# Mutating a minibinder against a PH domain-containing protein

Our target is a PH domain-containing protein from jawed vertebrates.

Target sequence: RTAALKEGVLEKRSDGLLQLWKKKRCILTEEGLLLAPPKQPQPGPPAAEPPAAKSKELHFSRMKTVDCVERKGKYVYFTVVMAEGKEIDFRGPQEQGWNAEITLQLVQYKNRQAILAVKSTRQKQQHLVQQHPGHRLRSASNSA

Starting binder: SEEKIEEAGERLLELFDRFMENPDLSIRAAIDEAGEIVGDAFGKDSPAYQIVFDAAEARLKLLLILRQERQ

Structure prediction before any mutation:
Amino acid sequence: RTAALKEGVLEKRSDGLLQLWKKKRCILTEEGLLLAPPKQPQPGPPAAEPPAAKSKELHFSRMKTVDCVERKGKYVYFTVVMAEGKEIDFRGPQEQGWNAEITLQLVQYKNRQAILAVKSTRQKQQHLVQQHPGHRLRSASNSA
Amino acid sequence: SEEKIEEAGERLLELFDRFMENPDLSIRAAIDEAGEIVGDAFGKDSPAYQIVFDAAEARLKLLLILRQERQ
């Protein structure tokens, strides 16, 4: 149940030889970027929840970076790089700041993961020091 | 150790400031330095290493965007 932080239309470069720019409705949340096909021809309120089976999710747990490639004319061109190396090319209006806003949420997501990892490490270190002060002791306290 | 974790935090903050103040410091060099700082604190075989390093790298790339906007 992830709230939309930004919603709008970007163009994504298609796979294949023609490399066409296709419009995608994009929804940015604290957890990732959701891509849906453009709504046509269906008037209605914008959906807060992701559209059904045709949506793609670029989740921040699998996202490495957002690279700005070029600013040309009214567009910014940027690439989302996934952890496995897949690259997804986008362009959008420069004044909407999609590349920066996606990057900010990615940074905040990874920062939250780092905070949890550090906390877990500190708890394990504190526990080990307090609970195992001498592992090689075979206690002779049971000399029966 | 706790002391190494706290020291790494201070060193990362210094690195981020240097990156913003010094345009000659490349993003590649900054990311490499972040990796060494985090590695010293957690050990490269620790699950925490990769998670913390990923966060530092992401922050440096955001800082790169901000540094470029000053032009």
């Amino acid at each position: 149940r992830t709230a939309a932080l930004k919603e709008g239309v970007l163009e994504k470069r298609s796979d294949g030889l023609l490399q066409l720019w296709k419009k995608k409705r994009c929804i940015l949340t604290e957890e990732g970027l959701l891509l849906a096909p453009p709504k046509q021809p269906q008037p209605g309120p914008p959906a807060a929840e992701p559209p059904a089976a045709k949506s793609k999710e670029l989740h921040f747990s699998r996202m490495k970076t957002v690279d700005c490639v070029e600013r040309k004319g009214k567009y910014v061109y940027f690439t989302v790089v996934m952890a496995e190396g897949k690259e997804i090319d986008f362009r959008g209006p420069q004044e909407q700041g999609w590349n920066a806003e996606i990057t900010l949420q990615l940074v905040q997501y990874k920062n939250r993961q780092a905070i949890l990892a550090v906390k877990s490490t500190r708890q394990k270190q504190q526990h080990l020091v307090q609970q195992h002060p001498g592992h090689r002791l075979r206690s002779a306290s049971n000399s029966a | 150790s706790e002391e190494k974790i706290e020291e790494a935090g201070e060193r990362l903050l210094e690195l981020f400031d240097r990156f913003m103040e010094n345009p000659d410091l490349s993003i590649r060099a900054a990311i490499d330095e972040a990796g060494e700082i985090v590695g010293d604190a957690f050990g490269k075989d620790s699950p925490a290493y990769q998670i913390v390093f990923d966060a530092a790298e992401a922050r440096l790339k955001l800082l790169l965007i901000l540094r470029q906007e000053r032009q």

Every structure and binding effect here is a computed estimate that would need experimental confirmation.

## A48D + A58F

We begin in the binder's third helix, where Ala48 grazes the target's Ala117 and Thr121, and Ala58 rests on its Val107. The predicted verdict on A48D + A58F is greatly reduced binding. No reliable pose emerges, perhaps because charge or bulk fits poorly where alanines sat. We keep the starting design as our template.

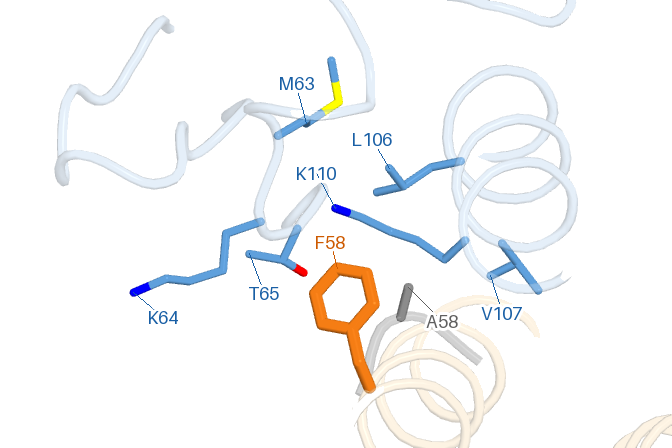
A58F near target Leu106, Val107 and Lys110, with the old side chain gray, the new one orange and the target's residues blue. Dashes in these pictures mark polar contacts in a single prediction; the discussion ignores those that don't recur across predictions.

## F42L + A55N

Phe42, in binder helix 2, lies against target Val118 and Thr121, while Ala55, in helix 3, meets target Lys110. Modelled engagement of the target by this variant wanes sharply. Its placement is uncertain; shrinking a hydrophobic contact or crowding a snug one could be responsible.

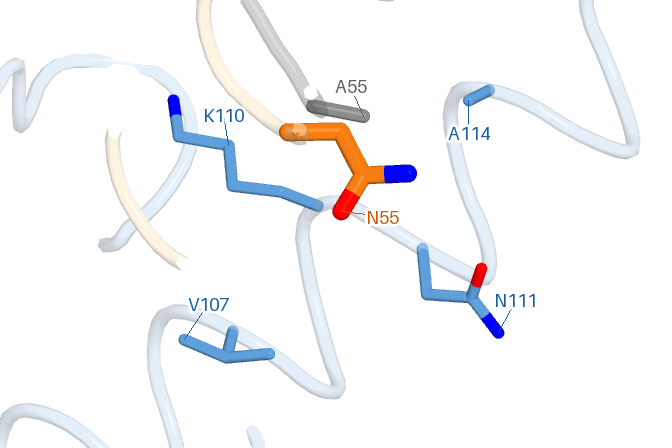
A55N beside target Val107, Lys110, Asn111 and Ala114.

## E2D + I5T

In binder helix 1, Glu2 and Ile5 both lean on target Arg122, and Glu2 forms a salt bridge with it. As far as predicted binding goes, E2D + I5T is detrimental. Asp2 keeps the bridge, but neither shorter side chain packs against the arginine. Thr5 only brushes target Val118, and Phe42 loses target Thr121. Charge pairing alone seems insufficient here.

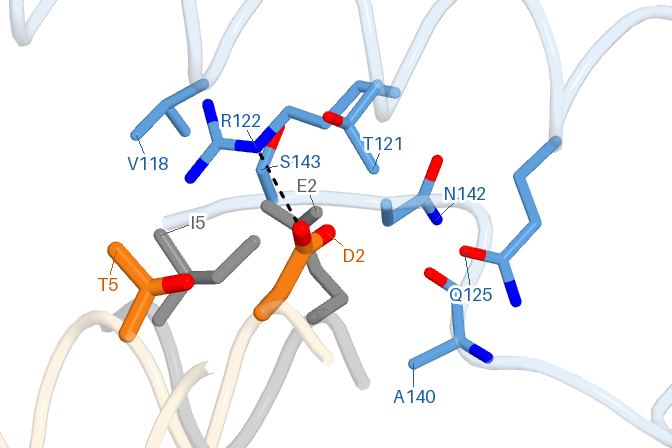
E2D + I5T near target Val118, Thr121 and Arg122.

## E2S + V52L

Now we mutate Glu2, the partner of target Arg122, along with Val52, which lightly touches target Ala114 and Val118 from helix 3. The expected effect is that binding gets much weaker. There is no dependable pose to inspect, but serine cannot form the salt bridge, and leucine may need too much room.

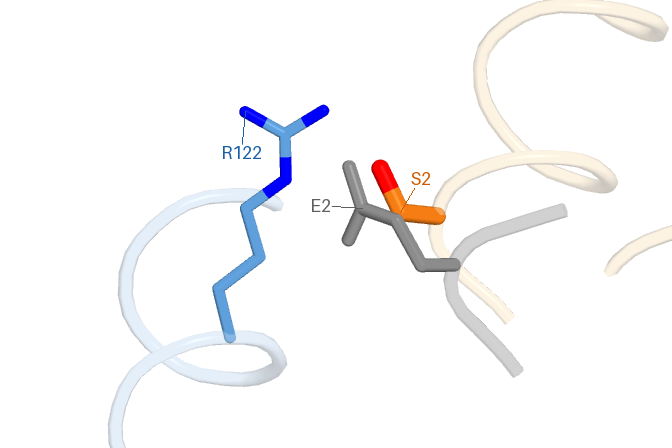
E2S beside target Arg122.

## I51E + L62I

Both positions lie in helix 3: Ile51 covers target Gln113, Ala114 and Ala117, and Leu62 covers target Thr103, Leu104 and Val107. The computed verdict is far poorer binding. The complex is left unresolved. Burying glutamate against alanines would be costly, though isoleucine's different branching might also hurt.

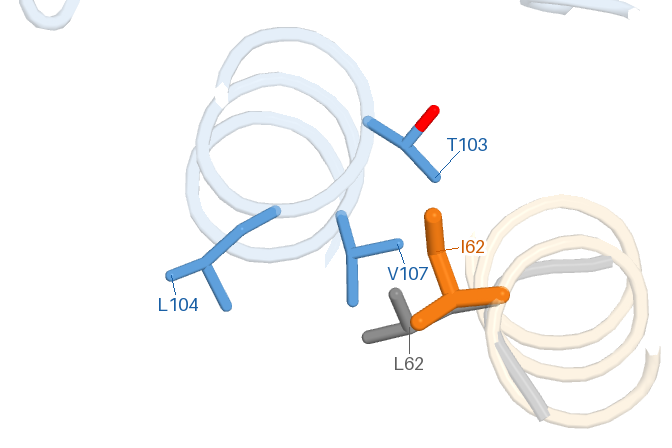
L62I overlaid on the template's pose, with target Thr103, Leu104 and Val107.

## E57R

Glu57, also in helix 3, has no lasting contact with the target. With E57R, predicted engagement intensifies. Arg57 packs against Lys64 on a target strand, while binder Lys61 stops packing on target Thr65. Two positive charges now sit close together, so my inference is that contact along arginine's long side chain outweighs the repulsion. This variant becomes the template.

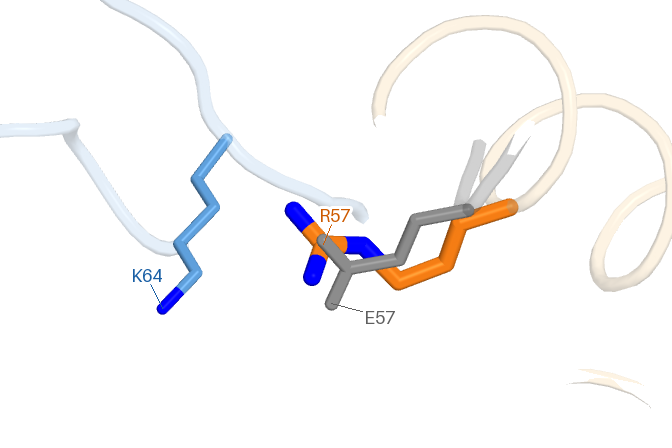
E57R next to target Lys64.

## R11K + F53Y

Neither Arg11 in helix 1 nor Phe53 in helix 3 steadily touches the target. For modelled binding, R11K + F53Y is essentially neutral. The new residues make no steady contact either, as we might expect of conservative mutations outside the interface. The template stays.

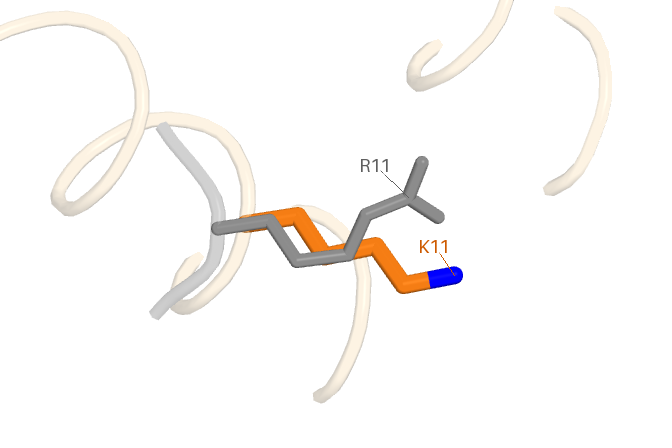
R11K, with no target residue near enough to draw.

## I27V

Ile27 sits in binder helix 2, without a regular partner on the target. The predicted effect of I27V is that binding gets neither appreciably stronger nor weaker. Valine also stays clear, so the lost methyl group apparently matters little. We leave this mutation behind.

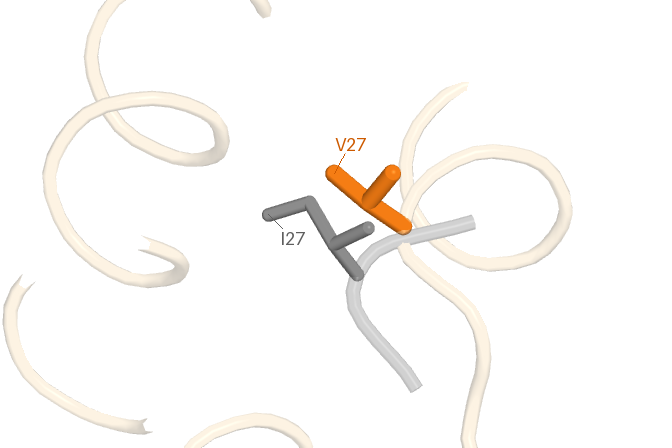
I27V, with no target residue within drawing range.

## K61Y + L66Y

In the template's helix 3, Lys61 hydrogen-bonds to target Thr65 and forms a salt bridge with target Asp67, while Leu66 makes no steady contact. The predicted verdict on K61Y + L66Y is improved binding. Tyr61 trades those polar links for packing on Thr65, Tyr66 remains uninvolved, and binder Glu69 gains a salt bridge with target Arg71. The ring may suit the strand's surface, though we cannot apportion the credit. Both mutations join the template.

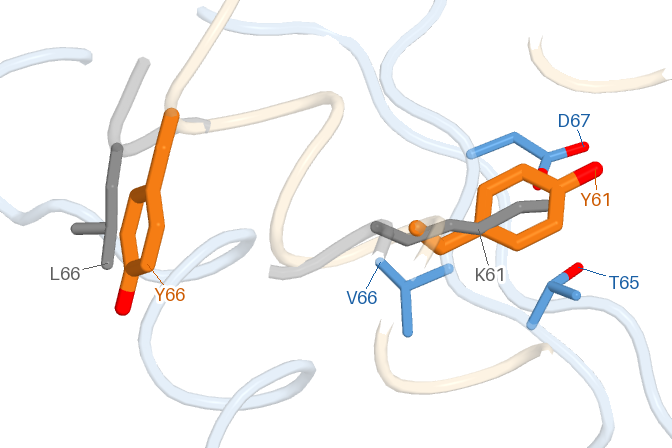
K61Y + L66Y, with target Thr65, Val66 and Asp67.

## A55H + I65K

Ala55 adjoins target Lys110, and farther along binder helix 3, Ile65 sits on target Ala100 and Thr103. Computed engagement falls steeply, and no trustworthy pose remains. Lysine brings charge to a largely nonpolar contact, and histidine, like asparagine earlier, may be too big for position 55.

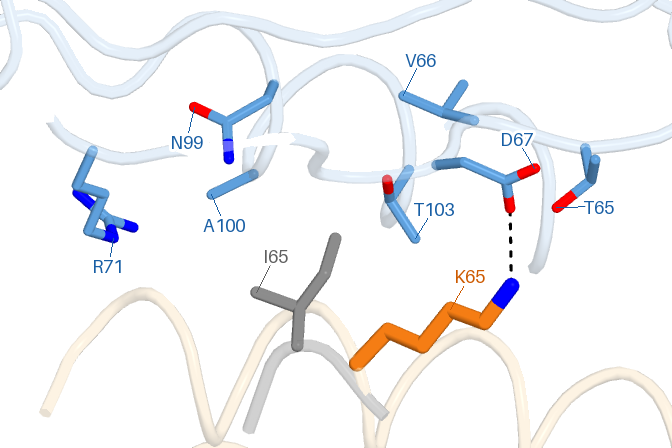
I65K near target Arg71, Ala100 and Thr103.

## I51W + R59F

Ile51 fits against target Gln113, Ala114 and Ala117, whereas Arg59, on the same binder helix, now only skims target Val107 and Asn111. As predicted binding goes, this pair is highly detrimental. The model cannot settle on a pose. Possibly these rings are too bulky for two closely apposed helices.

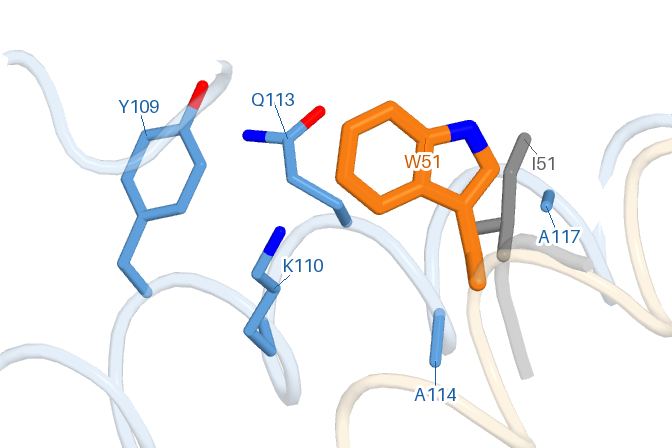
I51W beside target Lys110, Gln113, Ala114 and Ala117.

## E2H + R59M

This variant replaces Glu2, bridged to target Arg122, and Arg59, at the fringe of target Val107 and Asn111. Binding is expected to get much weaker. With no convincing pose, we can only note that the acid at position 2 and the base at 59 both disappear, and either loss could matter.

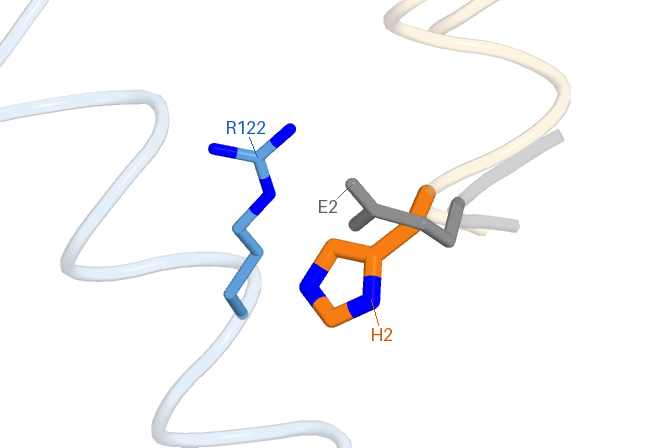
E2H superimposed on the template's pose, beside target Arg122.

## A58F + Y61H

Ala58 contacts target Val107, and Tyr61 contacts target Thr65. The modelled verdict is severely reduced binding, without a credible pose. Both variants containing Phe58 fare badly, which suggests crowding, but histidine's smaller ring may share the blame.

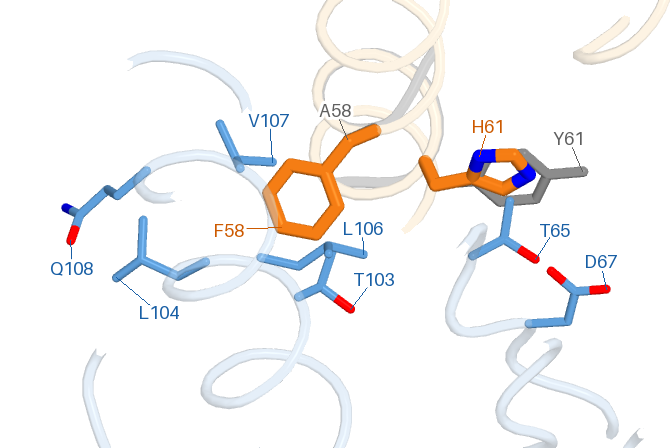
A58F + Y61H laid onto the template's pose, near target Thr65, Leu106 and Val107.

## E3R + R57W

Glu3, in helix 1, has no steady target contact, while Arg57 lies along target Lys64 and Thr65. Predicted engagement drops dramatically. The binder finds no clear placement. Rigid tryptophan may not follow the strand as arginine does, although the charge reversal at position 3 clouds that reading.

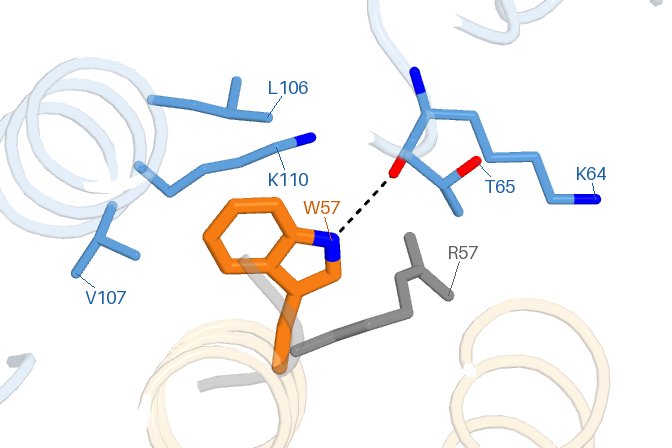
R57W near target Lys64, Thr65 and Lys110.

## L13K + R59K

Leu13, in helix 1, makes no sustained contact with the target, and Arg59 just reaches its Val107 and Asn111. In terms of computed binding, L13K + R59K is beneficial. Lys13 stays off the interface, Lys59 grazes only Val107, and binder Ile5 gains packing on target Val118. These small shifts do not clearly explain the gain. We carry both mutations into the template.

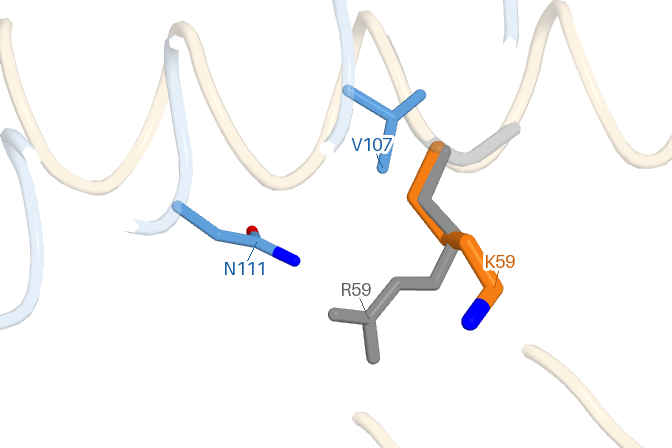
R59K beside target Val107 and Asn111.

## R57A + Y61R

Here both mutations face the target's strand, where Arg57 meets Lys64 and Thr65, and Tyr61 meets Thr65. The predicted effect is weaker binding. Arg61 still packs on Thr65, but Ala57 loses touch. Binder Ala58 also loses target Leu106, and the Glu69 bridge to target Arg71 disappears. Alanine is probably too short, and Arg61 may shift the helix.

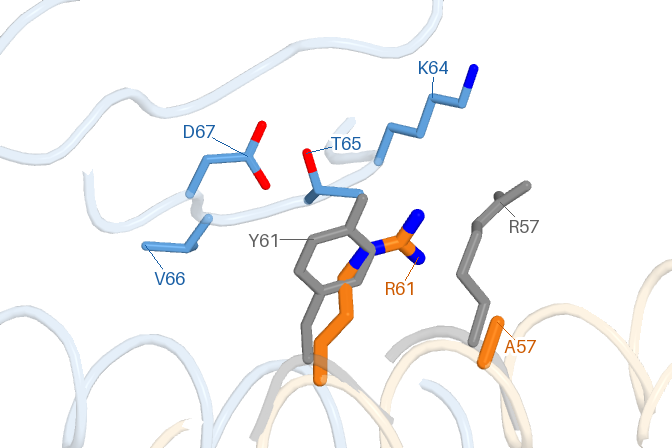
R57A + Y61R along target Lys64, Thr65, Val66 and Asp67.

## R57D + Y61I

We again mutate Arg57 and Tyr61, which together cover target Lys64 and Thr65. The computed verdict is much reduced binding. Asp57 makes no steady contact, despite a charge complementary to Lys64, and Ile61 merely brushes target Thr65, Val66 and Thr103. Binder Val52 gains target Ala114, but Ile5 loses target Arg122 and Ala58 loses target Leu106. Reach appears more useful here than matching charge.

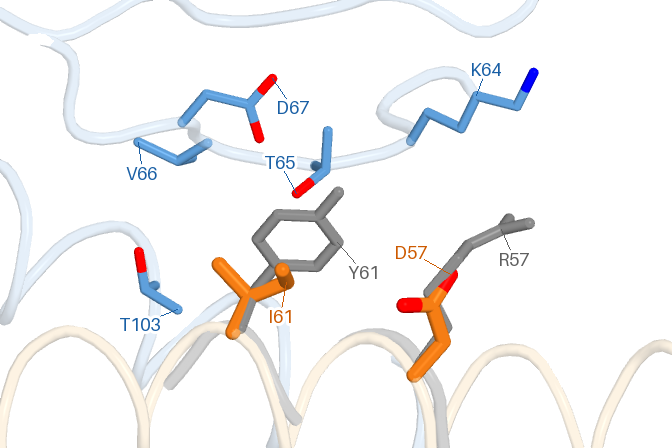
R57D + Y61I near target Lys64, Thr65, Val66 and Thr103.

## D54N + Y61H

Asp54, in helix 3, rests against target Lys110, and Tyr61 against target Thr65. Modelled engagement by this variant wanes drastically, leaving the pose undetermined. Asparagine removes a negative charge beside a lysine, and histidine offers less surface than tyrosine; either could contribute.

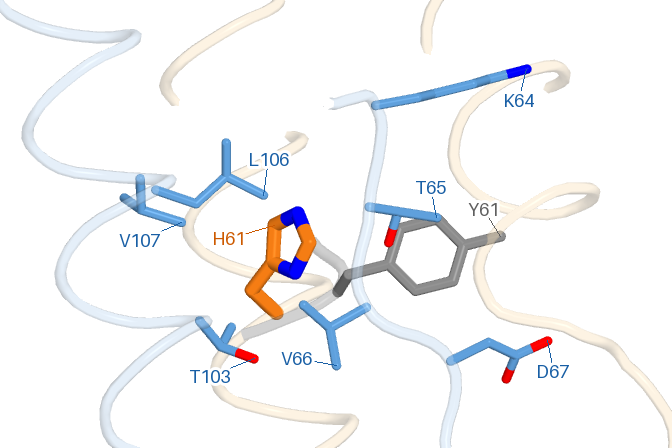
Y61H near target Thr65, Val66, Asp67 and Thr103.

## What this target wants from a binder

Our best design carries L13K, E57R, R59K, K61Y and L66Y. It is predicted to bind far better than the start, with a confidently modelled interface.

Final binder: SEEKIEEAGERLKELFDRFMENPDLSIRAAIDEAGEIVGDAFGKDSPAYQIVFDAARAKLYLLLIYRQERQ

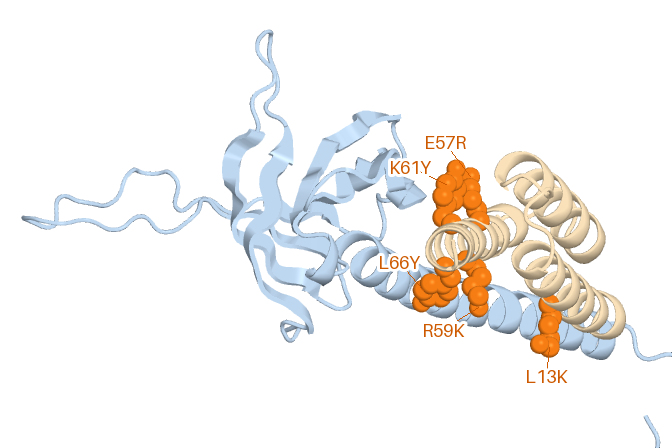
The final complex, with the target pale blue, the binder pale orange and the mutated side chains as orange spheres.

The predictions favor binder helix 3 lying closely along the target's helical surface. That means aliphatic side chains at Ile51, Leu62 and Ile65, small ones at Ala55 and Ala58 against target Lys110, Leu106 and Val107, and Asp54 beside Lys110. At one end, Ile5 and Phe42 cover target Val118, while Glu2 supplies both charge and packing to target Arg122.

Toward the target's strands, they favor long side chains: Arg57 on Lys64 and Thr65, Tyr61 on Thr65, and Glu69 paired with Arg71. The best design also keeps a positive residue, lysine, at binder position 59.

The predictions discourage bulk at the binder's close-fitting alanines, charge or large rings in place of its interface isoleucines, and shorter side chains at positions 2, 5, 57 and 61. Those warnings come from paired mutations, so each is an inference; E57R is the only gain we can assign to a single mutation.